Q: The target is methyltransferase-like protein 27, with this sequence: MTKFKQSNTAKYLTSIYSVSTPTECASIYDSWSESYDVDVVQGNVEYVAPRATALRAKTEGGNMTGSILDAGCGTGLVGVALAQYGAKNIDGIDLSSGMLNEARKTGVYRDLSIVDMSKQIDKADESYDVITCCGTFTPGHVGPDPGIKELVRLAKKGGVIVATITDVIFDTGGYRAEIERLASDGLITIVATAKEPYRVGSNTLAHMVVLRRSNLAIGH

The starting minibinder has this sequence: HHHHGGGDDEERLMREFRIMFPIIMDLLFHLLDEMRAEIRREDGDDEEHNRQLRELREAVHRAERADNSPRLFKRRFARVMELINRFYFED

Predicted complex (target, then binder):
Amino acid sequence: MTKFKQSNTAKYLTSIYSVSTPTECASIYDSWSESYDVDVVQGNVEYVAPRATALRAKTEGGNMTGSILDAGCGTGLVGVALAQYGAKNIDGIDLSSGMLNEARKTGVYRDLSIVDMSKQIDKADESYDVITCCGTFTPGHVGPDPGIKELVRLAKKGGVIVATITDVIFDTGGYRAEIERLASDGLITIVATAKEPYRVGSNTLAHMVVLRRSNLAIGH
Amino acid sequence: HHHHGGGDDEERLMREFRIMFPIIMDLLFHLLDEMRAEIRREDGDDEEHNRQLRELREAVHRAERADNSPRLFKRRFARVMELINRFYFED
């Protein structure tokens, strides 16, 4: 017992255990998420999901020279990785103006907008060749409807969508069911949903979801 | 504004639970991963910490299965917190 320092995650759990409101719980979770990302950057845990998301978009045939949406871009980690793979036309959206201020400093984004992904996104249908969404489909945030449905709407036919979805909500939060519904409606092909490394040092996994917007012509 | 007995309170309790449950579970699974990584870094076979981690992991999964019962989850979360405290503060 005395050999291990109490984890910051355990301290945040203790705080959540003592509260009874969703607002306090969500606030504590947001603080933990920010603190945890700092620990990862300082070498305590390697946060691999942003680089893996960008790489997967490229290897699944995403048009890196086309228009790209980094949905839930946070501080811009995915955008930086996309740019390293040759992307030049990257738009970012996030609900947090503070996160977008940090994303602007990366210099890789064409446009950055404050957007609430729990609502319809004010962007035209079939606007993007590639859509990434890493670290957004987590507990207490955007759901699969409208979250996933909106990403599919925004993707061009033949476009690639790569999203991480934490394991705890993949089935119980309705993400698998919504993805399967969109596929059965002929809107997408499901390329992958397997669990992959999210943070290496902590052995954290998340579902790496790869979808392709269907090329099926409505006019036949 | 209205105060109807258990109906509105139960609906509100369930609505609040659906927000808090995924948050708590995400933190719990991160903690399990952190604990496993820490044990592995310390070289050698620490059977007591591995036993405590197995017991904690089982309790976390029992709490996860209470995903439609705020009251059952609260009891199981209390047990989870007891085991977390044992890991850090007891032999």

A: All structures and outcomes here are computed predictions rather than measurements, so real binding may differ.

Q: Binder Leu31, in the first helix, rests against target Thr9, Ala10 and Leu13. What consequence does L31W have for binding?

A: Predicted binding becomes weaker, so the starting design remains the baseline. Tryptophan meets the same residues, but the binder shifts, probably to accommodate the bulkier ring.

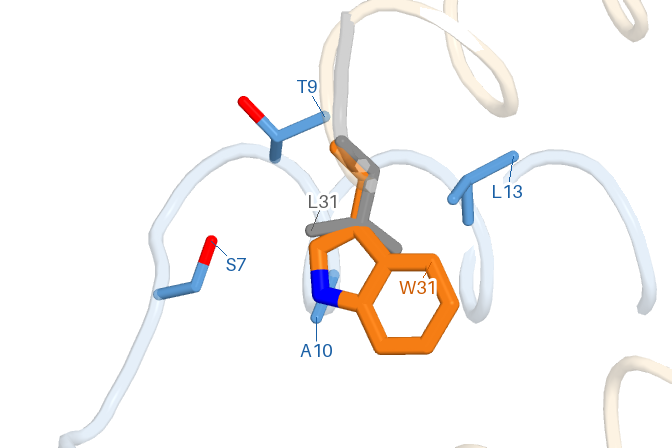
L31W is shown by target Thr9, Ala10 and Leu13, with the old side chain gray, the new one orange and target residues blue. Each close-up shows one of several predicted models, with close polar atoms joined by dashes; the text goes by what most predictions agree on, which may be fewer bonds.

Q: Binder Asp26, also in the first helix, hydrogen-bonds to target Tyr29 and touches Pro139. Should we expect D26L to improve the binder?

A: No, expect no meaningful change, and the baseline stays. In a shifted pose, leucine lies against target Tyr29 and Ala52. Nonpolar contact may compensate for the lost hydrogen bond.

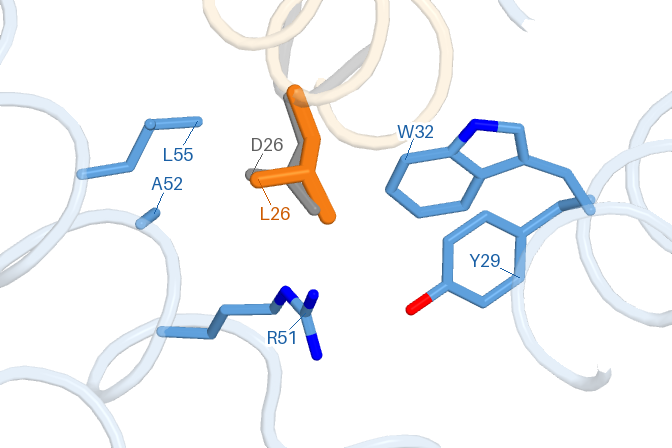
D26L is shown with target Tyr29, Trp32 and Ala52.

Q: Next door, binder Leu27 contacts target Thr9, Leu13, Tyr29 and Trp32. How would you characterise the outcome of L27M?

A: Improved binding is predicted, and this becomes the baseline. Methionine gives up target Thr9, keeps the other partners and adds Tyr12 and Ile16. Its longer, flexible chain seems to fit this hydrophobic patch better. Binder Asp26 also gains a salt bridge to target Arg199.

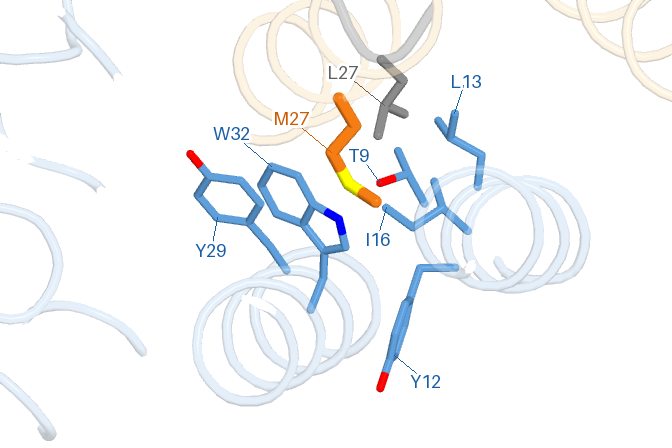
L27M is shown among target Tyr12, Leu13, Ile16, Tyr29 and Trp32.

Q: Binder Ile23, a helical turn earlier, sits against target Cys25, Ala26 and Tyr29. Can I order I23E without worrying about losing binding?

A: No, predicted binding drops sharply. Glutamate finds no stable partner, the pose moves, and binder Ile19 leaves target Pro22. The likely cause is the cost of burying a charge against a largely nonpolar surface.

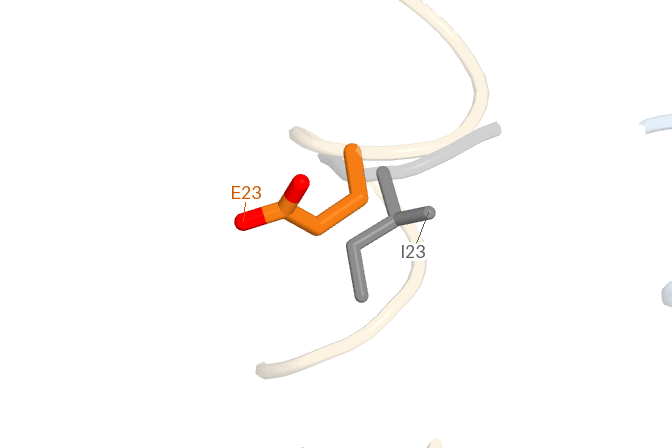
I23E is shown with the old binder overlaid on the new pose.

Q: Earlier in that helix, binder Glu16 touches target Pro22. What does E16R do to binding?

A: Predicted binding becomes much weaker. Arginine keeps target Pro22 and hydrogen-bonds to the Ser20 backbone, but the binder moves and its Glu64 loses target Pro139. Charge reversal may contribute, though the contacts don't explain so large a decline.

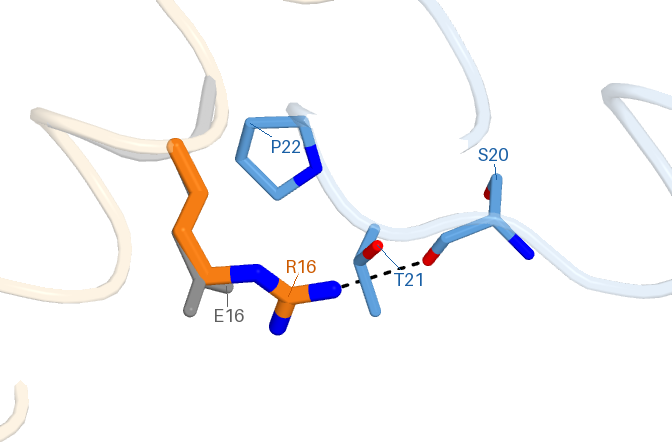
E16R is shown beside target Ser20, Thr21 and Pro22.

Q: Binder Met20, a turn along, lies across target Ser20, Pro22 and Cys25. If we introduce M20A, should the binder improve?

A: No, expect a decline. Alanine only grazes target Cys25, and is presumably too short to fill the space methionine occupies.

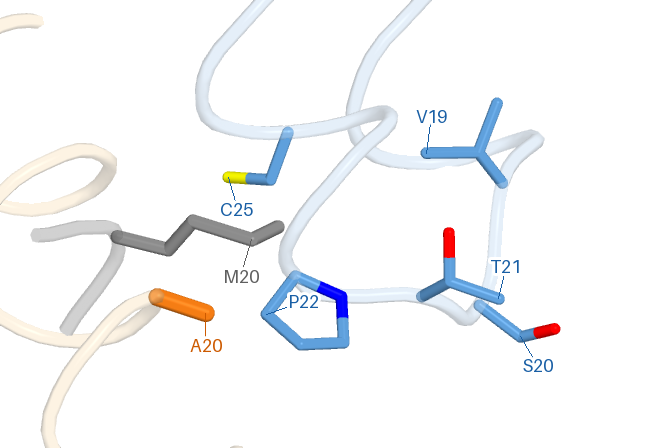
M20A is shown with target Ser20, Pro22 and Cys25.

Q: Return to binder Glu16, against target Pro22, and characterise the outcome of E16F.

A: Severely impaired binding is predicted. The binder cannot be placed reliably, so contacts offer no explanation. Since arginine also fares badly, glutamate's charge or smaller size may matter here.

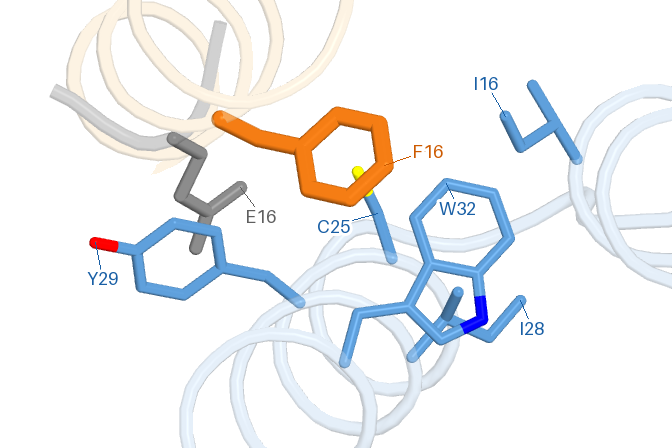
E16F is shown in an overlay with target Ile16, Cys25, Tyr29 and Trp32.

Q: Binder Asp67, in a loop, touches target Gly140. Can I order D67W without risking binding?

A: Yes, binding is expected to improve, and this replacement joins L27M in the baseline. Tryptophan settles against target Pro139 and Ile169, whose nonpolar side chains probably suit a broad ring better than a carboxylate. Elsewhere, binder Asp33 gains a hydrogen bond to target Asn44, while binder Asp26 loses its salt bridge.

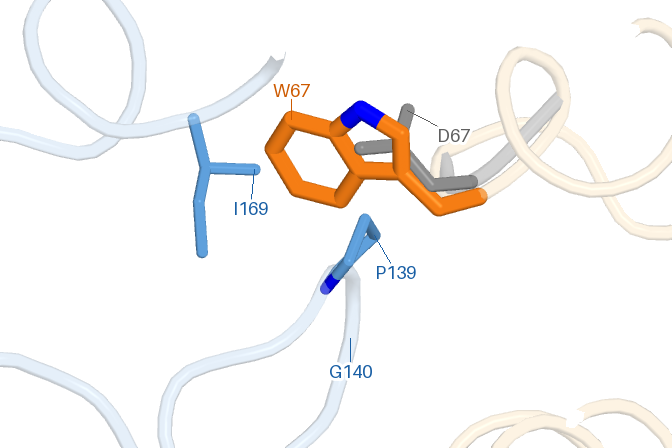
D67W is shown near target Pro139, Gly140 and Ile169.

Q: With binder Trp67 now on target Pro139 and Ile169, what consequence does W67Q have?

A: Modelled binding weakens, so tryptophan stays. Glutamine loses both partners and merely brushes target Thr172, which supports the idea that this loop position benefits from a large nonpolar surface.

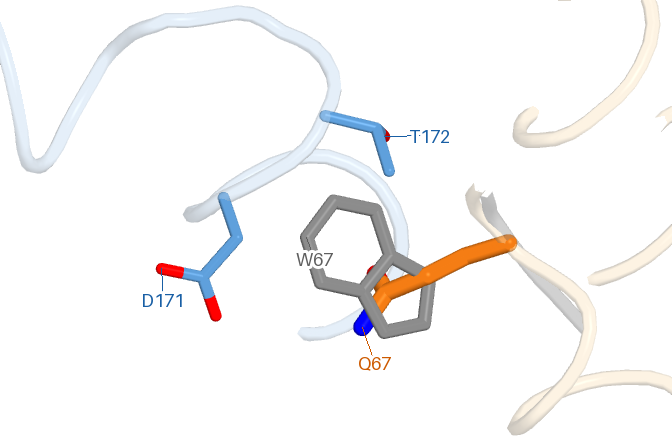
W67Q is shown with target Asp171 and Thr172.

Q: In the first helix, binder Asp33 forms a salt bridge with target Arg199, hydrogen-bonds to Asn44 and touches Glu46. Should we expect an improvement from D33N?

A: No, expect a steep decline. Asparagine retains only the contact with target Glu46. It is nearly the same size as aspartate, so the loss of the negative charge facing Arg199 is the likeliest cause.

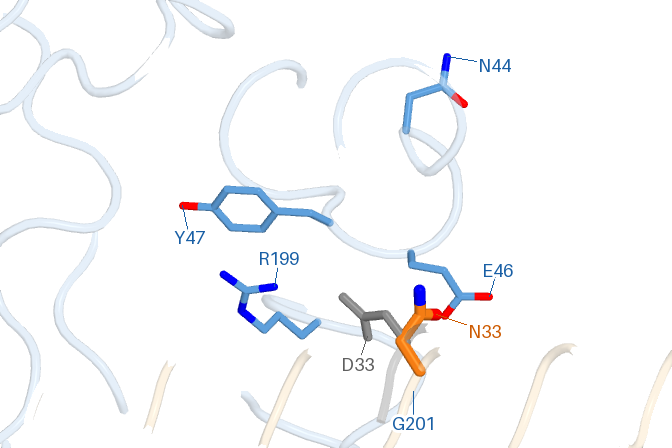
D33N is shown among target Asn44, Glu46 and Arg199.

Q: Binder Met27 nestles among target Tyr12, Leu13, Ile16, Tyr29 and Trp32. How would you describe binding after M27A?

A: It is predicted to be impaired. Alanine no longer reaches target Ile16 or Tyr29. Together with the earlier leucine comparison, this suggests that the patch rewards methionine's reach.

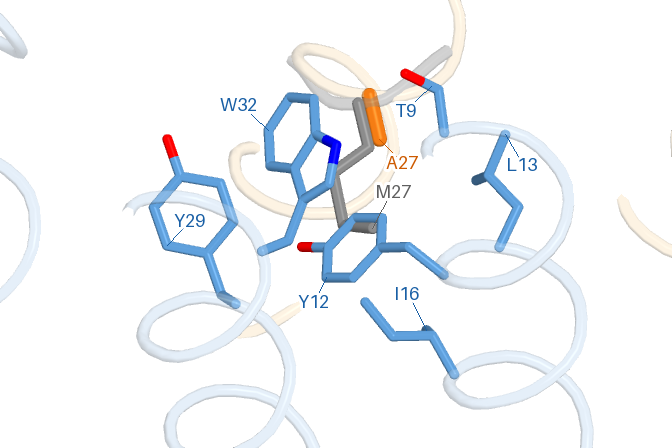
M27A is shown with target Tyr12, Leu13, Ile16, Tyr29 and Trp32.

Q: Binder Arg36, further along the first helix, leans on target Glu46. Can I order R36Y without losing binding?

A: Yes, predicted binding improves, and the baseline takes on R36Y. Tyrosine keeps target Glu46 and adds Val200 and Gly201, so its ring probably helps by covering that loop. Binder Phe29 and Leu32 also gain contacts there, and Asp26 regains its salt bridge, although binder Trp67 loses target Ile169.

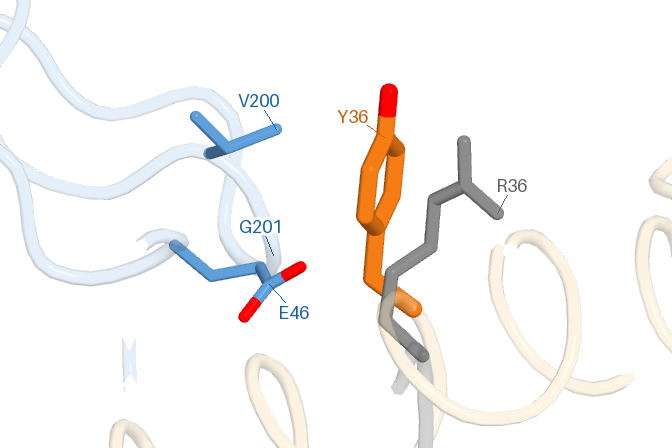
R36Y is shown beside target Glu46, Val200 and Gly201.

Q: A turn back, binder Leu32 rests on target Gly201 and Ser202. What effect does L32R have?

A: Computed binding becomes far weaker. Arginine hydrogen-bonds to target Ser202 and Thr204, but brings its positive charge near Arg199, and binder Phe29 loses target Arg199 and Ser202. Repulsion and disturbed packing plausibly outweigh the new bonds.

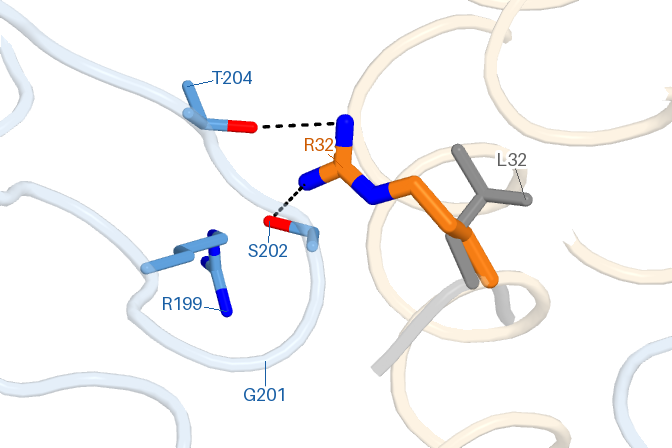
L32R is shown with target Arg199, Gly201, Ser202 and Thr204.

Q: In the third helix, binder Phe87 makes a backbone-to-backbone hydrogen bond with target Phe4. Would F87Y improve the binder?

A: No, expect a decline. Tyrosine preserves that bond and adds contact with target Met1. However, binder His30 loses its hydrogen bond to target Tyr36, and binder Asp33 and Tyr36 leave target Glu46. These losses may be responsible, but how an added hydroxyl would cause them is unclear.

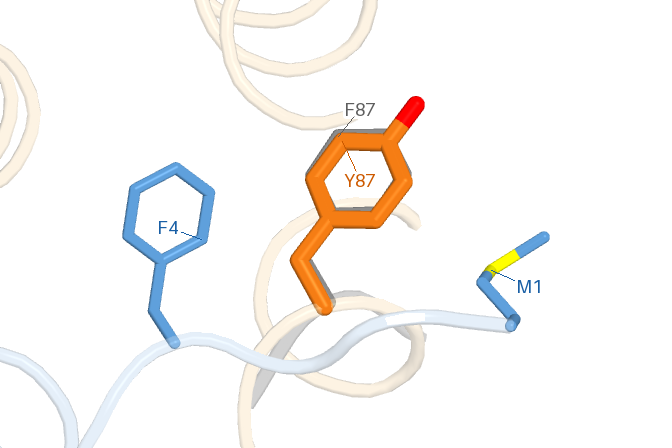
F87Y is shown next to target Met1 and Phe4.

Q: Binder Leu28, in the first helix, contacts target Leu13. Characterise the binding outcome of L28R.

A: Greatly impaired binding is predicted. This round yields no trustworthy pose, so any reason is tentative, but a long, charged side chain may fit poorly beside nonpolar Leu13.

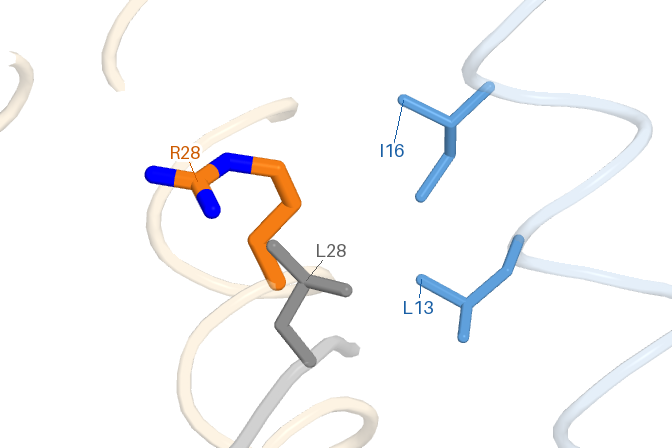
L28R is shown with target Leu13 and Ile16.

Q: Binder Arg18, in the same helix, only skims target Gly140. Can I order R18S without worrying about binding?

A: No, binding is predicted to drop, so the baseline stands. Serine makes similarly faint contact with target Gly140, while binder Ala37 loses target Glu46. The local contacts don't account for the result.

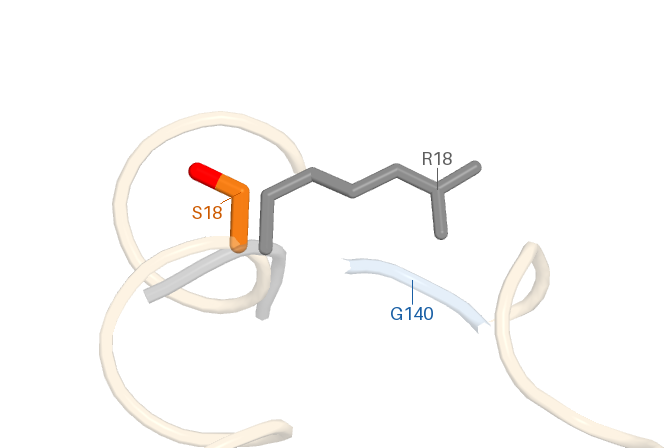
R18S is shown near target Gly140.

Q: Which design comes out best overall?

A: The one carrying L27M, R36Y and D67W. Its predicted binding is far better than that of the start, and its interface is modelled with confidence. Its sequence is: HHHHGGGDDEERLMREFRIMFPIIMDMLFHLLDEMYAEIRREDGDDEEHNRQLRELREAVHRAERAWNSPRLFKRRFARVMELINRFYFED

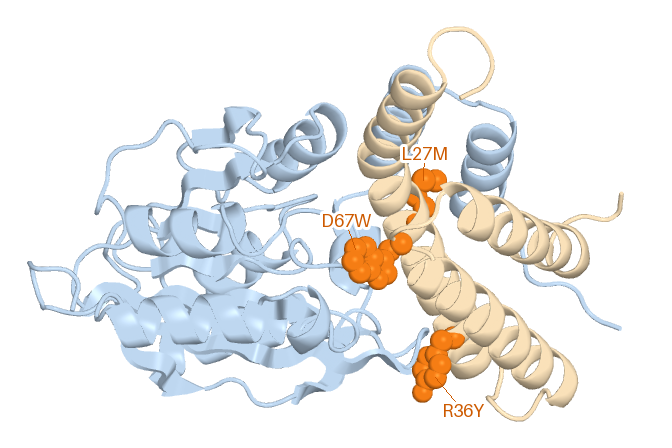
The whole complex is shown with the target pale blue, the binder pale orange, and L27M, R36Y and D67W as orange spheres.

Q: What does this target want from a binder?

A: The predictions favor a first helix with a well-filled nonpolar face. Binder Met20, Ile23, Met27, Leu28 and Leu31 cover the target surface around Leu13, Ile16, Cys25, Tyr29 and Trp32. Methionine does best of the side chains tried at 27, while alanine at 20 or 27, charge at 23 or 28, and tryptophan at 31 are disfavored.

Near target Arg199, they favor a negative charge at binder position 33 and leucine over arginine at 32, whereas position 26 tolerates leucine in place of aspartate. Aromatic rings suit binder positions 36 and 67, against the target loops around Val200 and Pro139 respectively.

They also favor keeping binder Glu16, Arg18 and Phe87, for less evident reasons. Avoid choosing a replacement for its new hydrogen bonds alone: arginine makes them at both 16 and 32, yet predicted binding falls steeply in each case.